# Nanobody variants against a Dabb family protein

The target was a Dabb family protein from Enterobacterales.

Target sequence: MRYIQEYCNTATYFLSYLGRIRFQEPCMIRHILLLKFTSDIKEQQLAAIKEAFIFIQHQIKGIFSVEWGNNISSENKNKGFTHAVTITFYDHKTLSNYLSHPAHNKLKELILDSVEDIIVFDYEVA

Starting nanobody, numbered sequentially: EVQLVESGGGLVQAGGSLRLSCVASGITSDLWLMAWYRQPPGNERDWVATIDEEPAAYADSVKGRFTVSRDNAKNTLYLQMNSLEPEDTATYYCWDISRNIWGQGTLVTVSS

Modelled complex:
Amino acid sequence: MRYIQEYCNTATYFLSYLGRIRFQEPCMIRHILLLKFTSDIKEQQLAAIKEAFIFIQHQIKGIFSVEWGNNISSENKNKGFTHAVTITFYDHKTLSNYLSHPAHNKLKELILDSVEDIIVFDYEVA
Amino acid sequence: EVQLVESGGGLVQAGGSLRLSCVASGITSDLWLMAWYRQPPGNERDWVATIDEEPAAYADSVKGRFTVSRDNAKNTLYLQMNSLEPEDTATYYCWDISRNIWGQGTLVTVSS
């Protein structure tokens, strides 16, 4: 029972007539950042930040994907956050390694003076 | 204080090869991400390749034909361009992403 709480609730059953066969899949982690930039950010600096986020998947093992996007919602609920980065990790261990990785530290240094606020939201992908 | 100078551009026939260089001068001990971009005549700059010390990524249009590399002893970034096509005609720029510093560019013209 305890190990079920540590794994994703995704199971595939192929041989039901022989009883339950459960495939244990790793829980992918969705790491979402919503970015609010300072009002004086320049287009070239924004491009540098985007490229650094996209490239990090080549520097750190265990990243499934990196996505970058502008807010396109017309509901006026973005609260000044104009851009999003979504990094999908294969498991929780690789998220933890990312957070302490030297490439992540360099990324934080790059954005330090350009970012007014960040919302971070992590969840397990079902 | 860090300056980037590209060289090695020129006129080349389709199917030919060129090797571009980007020499960094100044303090280079913290170079991290370096990239090649190109600007075709009348167009905006397009991404070509990005490299850290070892890993590299390429635009789909140049994969298998172009290779980016670095020589840290010479503070030089290279772009080896093989099987050149007329669509590769552009001014090629190197970019120090960490410092947001661009070189002045080198022109590559590929004739059919």

All structures and binding effects described here were computed by a model, and experiments might show otherwise.

## I51V

The first mutant shortened Ile51 in the binder's CDR2, a residue that only grazed target Phe55. By the model, it was far less likely to bind than the starting design, which remained the reference (the best design so far, on which each mutant was built). No reliable pose emerged, a result that so marginal a contact did not explain.

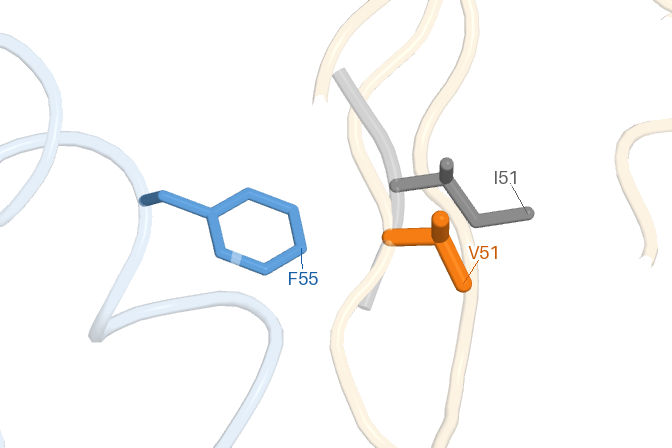
I51V beside target Phe55, with the old side chain in gray, the new one in orange and the target in blue. The close-ups each come from a single predicted structure, whose polar contacts are dashed; the description keeps to bonds found in a majority of the models.

## W32D+A56L

Trp32 in CDR1 had rested against target Ala52, Lys106 and Leu107, while Ala56 in CDR2 had brushed target Phe55. Replacing both was predicted to weaken binding greatly. The mutant could not be placed with confidence. Trading a large ring for a small charged group may have removed useful packing, although the two replacements were not separated.

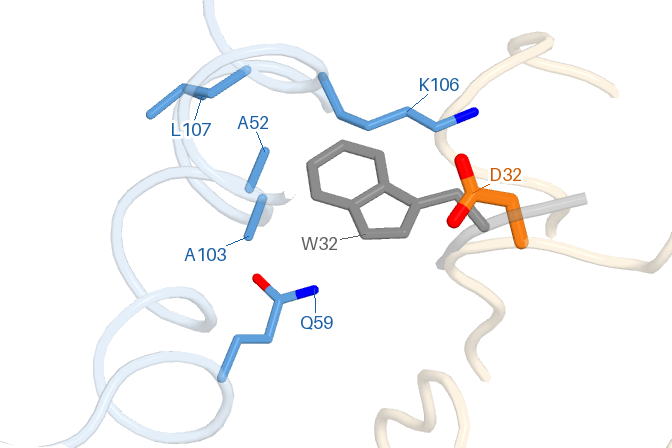
W32D laid onto the reference pose, near target Ala52, Lys106 and Leu107.

## L33R+N100H

This mutant changed CDR1 Leu33, which contacted target Ala52 and Phe55, and CDR3 Asn100, which contacted target Gln44. The model rated it much less likely to bind and gave no dependable pose. Arginine probably suited the nonpolar patch poorly, but the histidine may also have contributed.

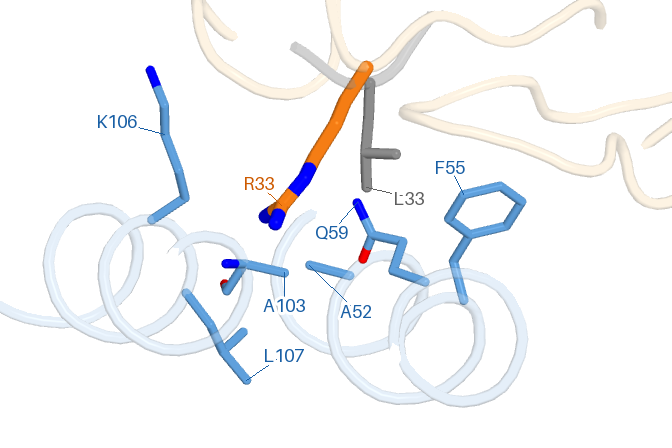
L33R laid onto the reference pose, near target Ala52 and Phe55.

## D52S+A56S

In CDR2, Asp52 had lain against target Phe55 and hydrogen-bonded to target Gln59, whereas Ala56 scarcely reached that phenylalanine. With serine at both positions, predicted binding was essentially unchanged, and the reference was kept. Binder Ser52 packed against target Phe55 and Gln59, Ser56 stayed peripheral, and binder Asn100 gained a hydrogen bond to target Gln45. The aspartate's charge appeared dispensable.

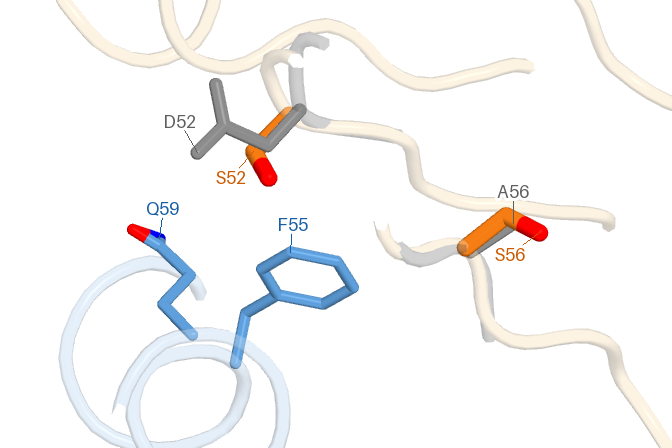
D52S+A56S with target Phe55 and Gln59.

## D52E+P55D

Binder Asp52 and its CDR2 neighbor Pro55, both touching target Phe55, became glutamate and aspartate. A large weakening of binding was predicted, and no trustworthy pose was found. Lengthening one acid and adding another beside an aromatic ring may have been unfavorable, since carboxylates are costly to shield from water.

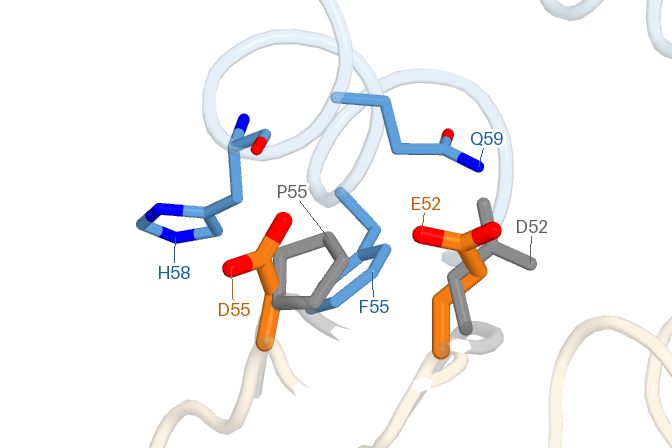
D52E+P55D with target Phe55, His58 and Gln59.

## W95F

Trp95 in CDR3 had spanned target Ala47, Ala48 and Glu51. Phenylalanine in its place made the nanobody far less likely to bind, by the model. The pose became uncertain, which suggested that a smaller ring could not replace the broad indole over this stretch of helix.

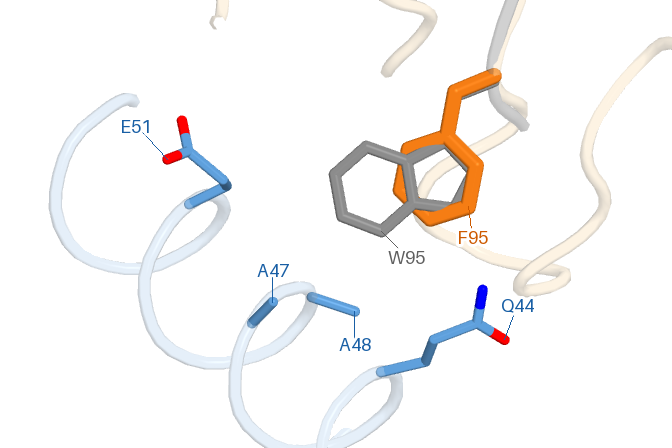
W95F laid onto the reference pose, near target Ala47, Ala48 and Glu51.

## W32F+L33Y

Two adjacent CDR1 residues were replaced: Trp32, against target Ala52, Lys106 and Leu107, and Leu33, against target Ala52 and Phe55. The pair was predicted to weaken binding sharply and yielded no reliable complex. Tyrosine may have been too bulky for the leucine's place, though the smaller ring at position 32 could also have mattered.

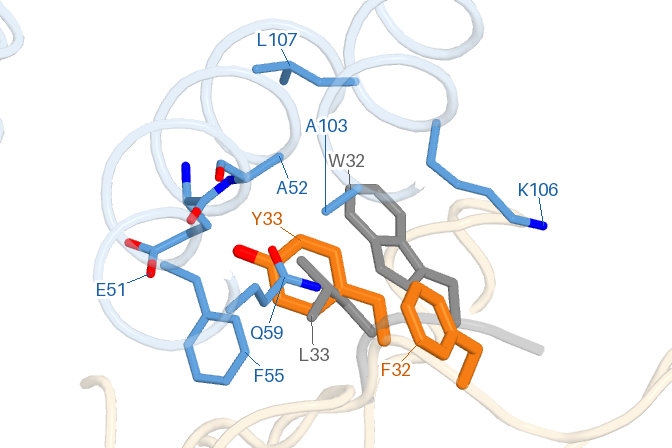
W32F+L33Y laid onto the reference pose, near target Ala52, Phe55, Lys106 and Leu107.

## L33I+I51F

Binder Leu33, seated on target Ala52 and Phe55, became isoleucine, and binder Ile51, at the fringe of target Phe55, became phenylalanine. By the model, binding was much less likely. There was no well-defined pose to interpret. Both replacements were nonpolar, so altered branching or bulk was the more plausible cause.

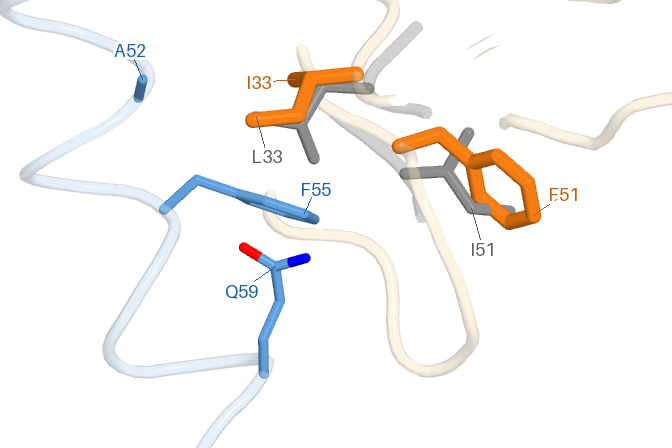
L33I+I51F with target Ala52, Phe55 and Gln59.

## W32Y+S98Y

Tyrosine replaced both Trp32, which covered target Ala52, Lys106 and Leu107, and CDR3 Ser98, which just reached target Leu110. This mutant was predicted to strengthen binding and became the reference. Binder Tyr98 packed against all of those target residues, while Tyr32 kept contact with target Lys106 and hydrogen-bonded to target Gln59. The two may have cooperated, with CDR3 taking over the nonpolar patch as CDR1 added a polar contact.

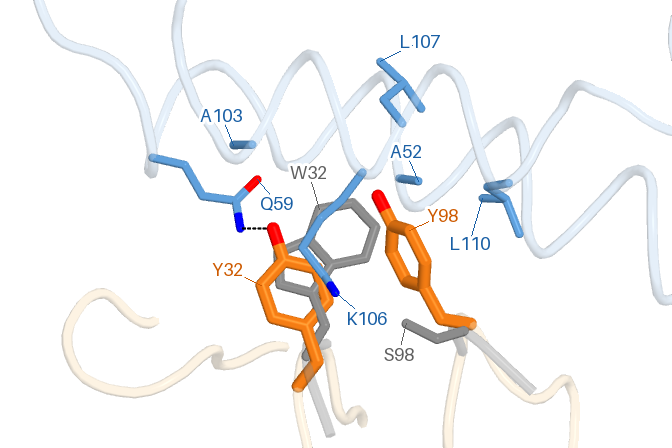
W32Y+S98Y with target Ala52, Gln59, Lys106, Leu107 and Leu110.

## D52S+N100Y

Binder Asp52 had touched target Phe55 and hydrogen-bonded to target Gln59, and binder Asn100 had met only target Gln44. The model judged the mutant more likely to bind, and both replacements were carried into the reference. Ser52 preserved the hydrogen bond, and Tyr100 spread across target Gln44, Gln45, Ala48 and Leu110, although binder Pro55 lost contact with target Phe55 and His58. The tyrosine's wider reach was a plausible source of the gain, but it was not tested alone.

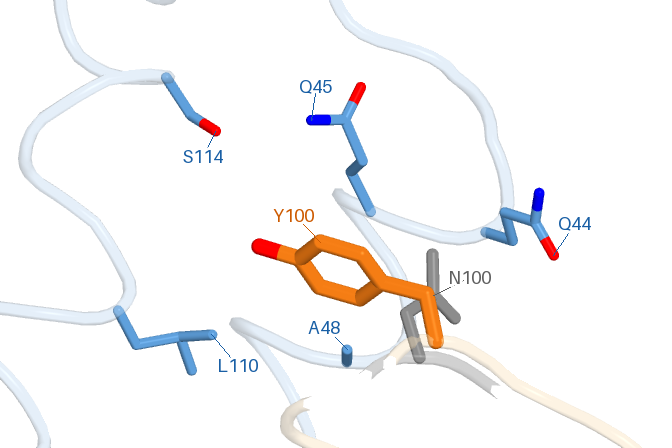
N100Y with target Gln44, Gln45, Ala48 and Leu110.

## Y32D+I97T

Binder Tyr32 had hydrogen-bonded to target Gln59 and leaned on target Lys106, while CDR3 Ile97 had contacted target Ala48 and Glu51. These replacements were predicted to weaken binding greatly. Asp32 formed a salt bridge with target Lys106 but lost the glutamine. Binder Thr97 and Trp95 both gained hydrogen bonds to target Glu51, yet Trp95 stopped packing against target Ala47 and Glu51, and binder Tyr98 left target Ala52. The new polar contacts apparently did not repay what was lost.

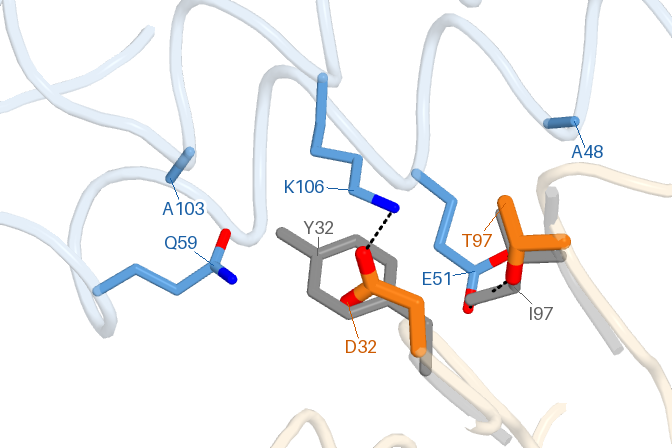
Y32D+I97T with target Ala48, Glu51, Gln59 and Lys106.

## T50F+A57N

In CDR2, Thr50 had hydrogen-bonded to target Glu51 and touched target Phe55, and Ala57 had sat against target Phe55 and His58. The mutant was less likely to bind, by the model. Phe50 reached target Phe55 and His58 but lacked the hydrogen bond, and Asn57 retained only the histidine. Binder Trp47 and Ile97 gained contact with target Phe55, while Leu33 lost target Ala52 and Ile97 lost target Glu51. The larger side chains may have shifted the fit along the helix.

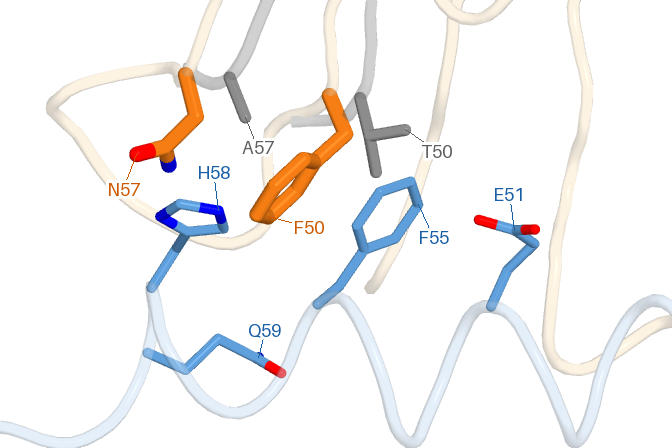
T50F+A57N with target Glu51, Phe55 and His58.

## L33H

Histidine alone replaced binder Leu33, next to target Ala52 and Phe55. The model predicted much weaker binding and could not settle on a pose. A flat, polar ring probably matched this nonpolar site poorly.

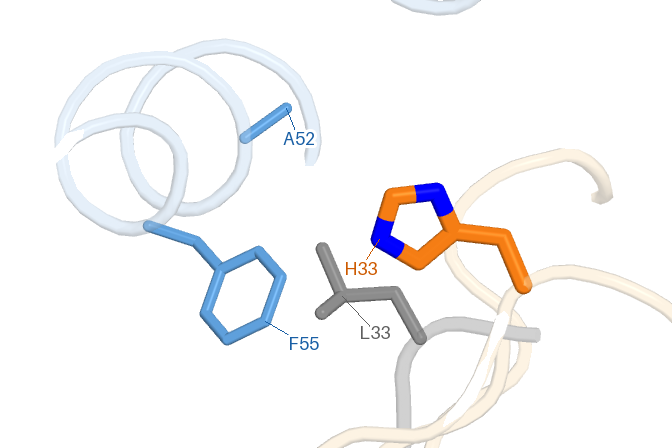
L33H with target Ala52 and Phe55.

## Y32E+A57S

This mutant altered binder Tyr32, the partner of target Gln59 and Lys106, and binder Ala57, which abutted target Phe55 and His58. It was far less likely to bind, by the model. Glu32 made a salt bridge to target Lys106 but lost the glutamine, and Ser57 hydrogen-bonded to target His58 but lost the phenylalanine. Binder Tyr98 again left target Ala52. As with aspartate, charge pairing seemed a poor substitute for the tyrosine, though neither acid was tested alone.

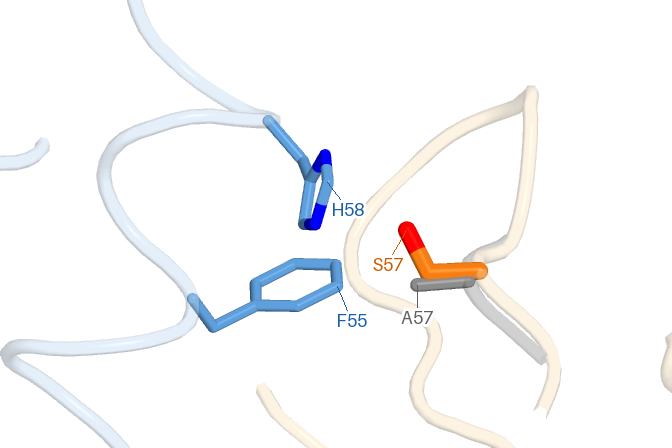
A57S with target Phe55 and His58.

## L33G

Glycine removed the side chain with which binder Leu33 met target Ala52 and Phe55. Binding was predicted to weaken severely, and no credible pose remained. Together with L33H, this suggested that the site needed filling with a nonpolar group, although added loop flexibility was also possible.

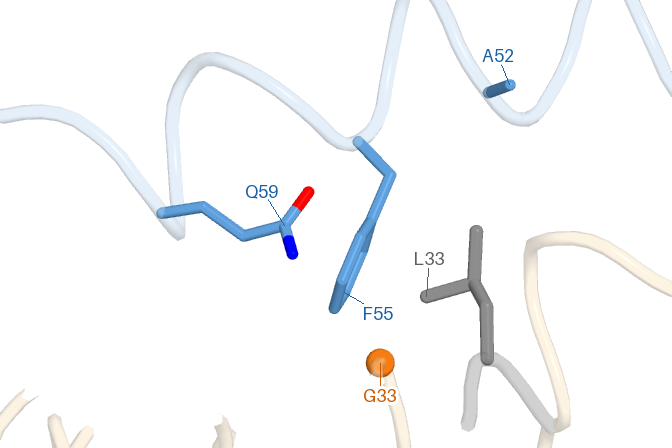
L33G with target Ala52, Phe55 and Gln59.

## Y98W+Y100N

Binder Tyr98 had contacted target Ala52, Lys106 and Leu110 and hydrogen-bonded to the backbone of target Leu107. Binder Tyr100 had covered target Gln44, Gln45, Ala48 and Leu110. Replacing both was predicted to weaken binding. Trp98 lay against target Lys106, Glu109 and Leu110, without the alanine contact or the hydrogen bond. Asn100 bonded to the backbone of target Gln44 but no longer reached target Gln45 or Leu110. Losses at either position could have accounted for the decline.

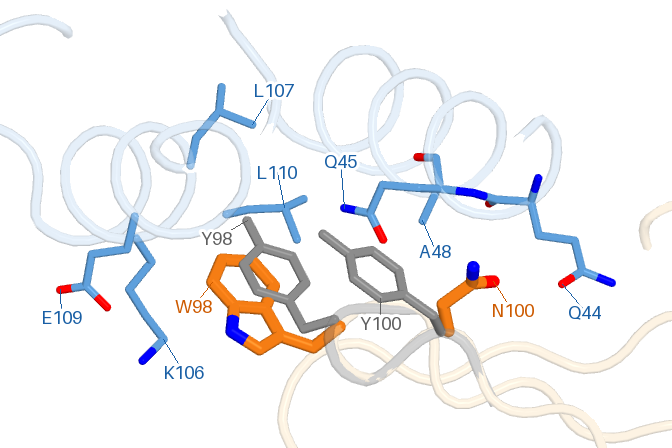
Y98W+Y100N with target Gln44, Gln45, Lys106, Leu107, Glu109 and Leu110.

## P55V

Valine replaced CDR2 Pro55, which had no consistent target contact in the reference. By the model, the mutant was more likely to bind, and it became the new reference. Val55 packed against target Phe55, His58 and Gln59, and binder Ser52 gained contact with target Phe55. A compact nonpolar side chain probably suited this aromatic surface, and release of proline's backbone constraint may have helped the loop approach it.

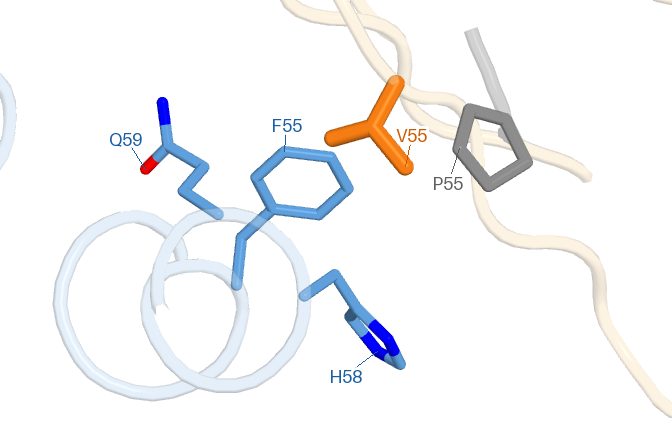
P55V with target Phe55, His58 and Gln59.

## S52T+Y98M

Binder Ser52 had touched target Phe55 and Gln59, and binder Tyr98 had engaged target Ala52, Lys106, Leu110 and the Leu107 backbone. Weaker binding was predicted for this pair. Thr52 kept only the phenylalanine, and Met98 lay along target Lys106, Glu109 and Leu110. Binder Tyr100 gained a hydrogen bond to the backbone of target Leu110, which apparently did not offset the lost contacts.

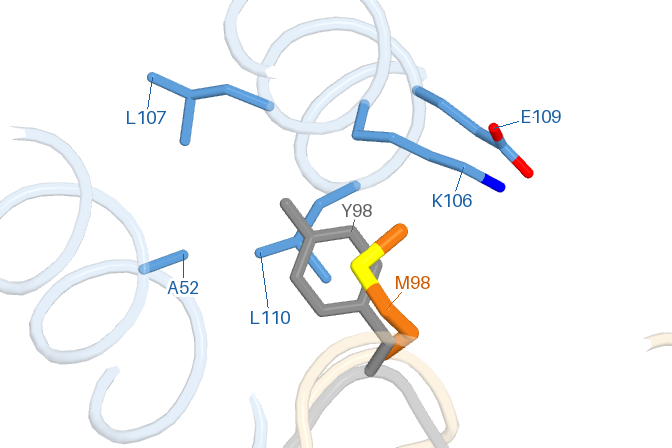
Y98M with target Ala52, Lys106, Leu107, Glu109 and Leu110.

## I97T+Y98F

Binder Ile97, against target Ala48 and Glu51, became threonine, and binder Tyr98, hydrogen-bonded to the backbone of target Leu107, became phenylalanine. The model found this mutant less likely to bind. Phe98 retained target Lys106 and Leu110 but lost target Ala52 and the hydrogen bond, pointing to a role for the hydroxyl. Binder Thr97 and Trp95 again bonded to target Glu51, while Trp95 lost its packing against target Ala47, Ala48 and Glu51. Either replacement may have been responsible.

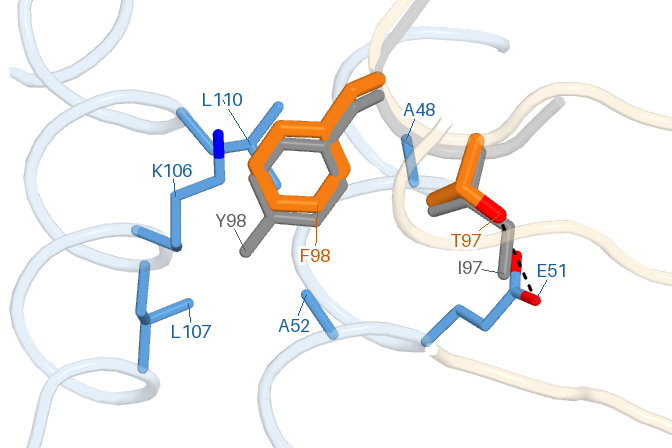
I97T+Y98F with target Ala48, Glu51, Ala52, Lys106, Leu107 and Leu110.

## Final design

The best design carried W32Y+D52S+P55V+S98Y+N100Y. By the model, it was far more likely to bind than the starting nanobody, and its interface was predicted with confidence.

Final sequence: EVQLVESGGGLVQAGGSLRLSCVASGITSDLYLMAWYRQPPGNERDWVATISEEVAAYADSVKGRFTVSRDNAKNTLYLQMNSLEPEDTATYYCWDIYRYIWGQGTLVTVSS

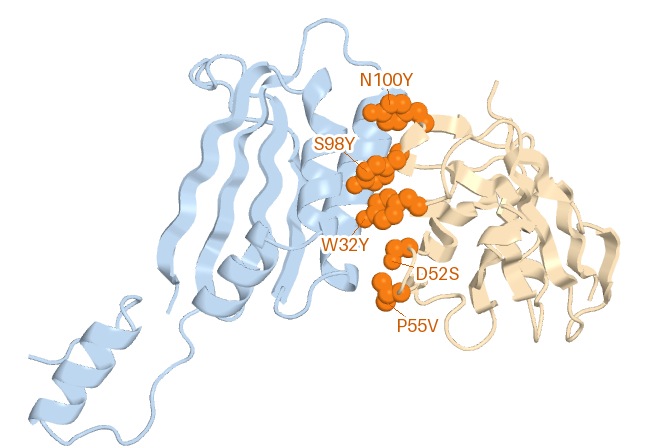
The final complex, with the target in pale blue, the binder in pale orange and the side chains that differ from the start as orange spheres.

## What the predictions favored

The predictions favored close packing against the target's helices, supported by hydrogen bonds from uncharged side chains. Around target Phe55, this meant binder Leu33, a compact nonpolar Val55, and small residues at Thr50, Ser52 and Ala57. Binder Trp95 and Ile97 supplied nonpolar bulk over target Ala48 and Glu51, while framework Tyr37 and CDR2 Thr50 hydrogen-bonded to that glutamate. Tyrosines were favored at binder positions 32 and 98, where they combined packing with hydrogen bonds to target Gln59 and the Leu107 backbone, and at position 100, where the ring spanned target Gln44 and Leu110.

The clearest replacements to avoid were L33H, L33G, I51V and W95F, each predicted to weaken binding greatly on its own. Evidence from paired replacements also argued against acids at binder positions 32 and 55, larger residues at 50 and 57, threonine at 97, and tryptophan, methionine or phenylalanine at 98. Mutants that gained a salt bridge while giving up packing were disfavored as well.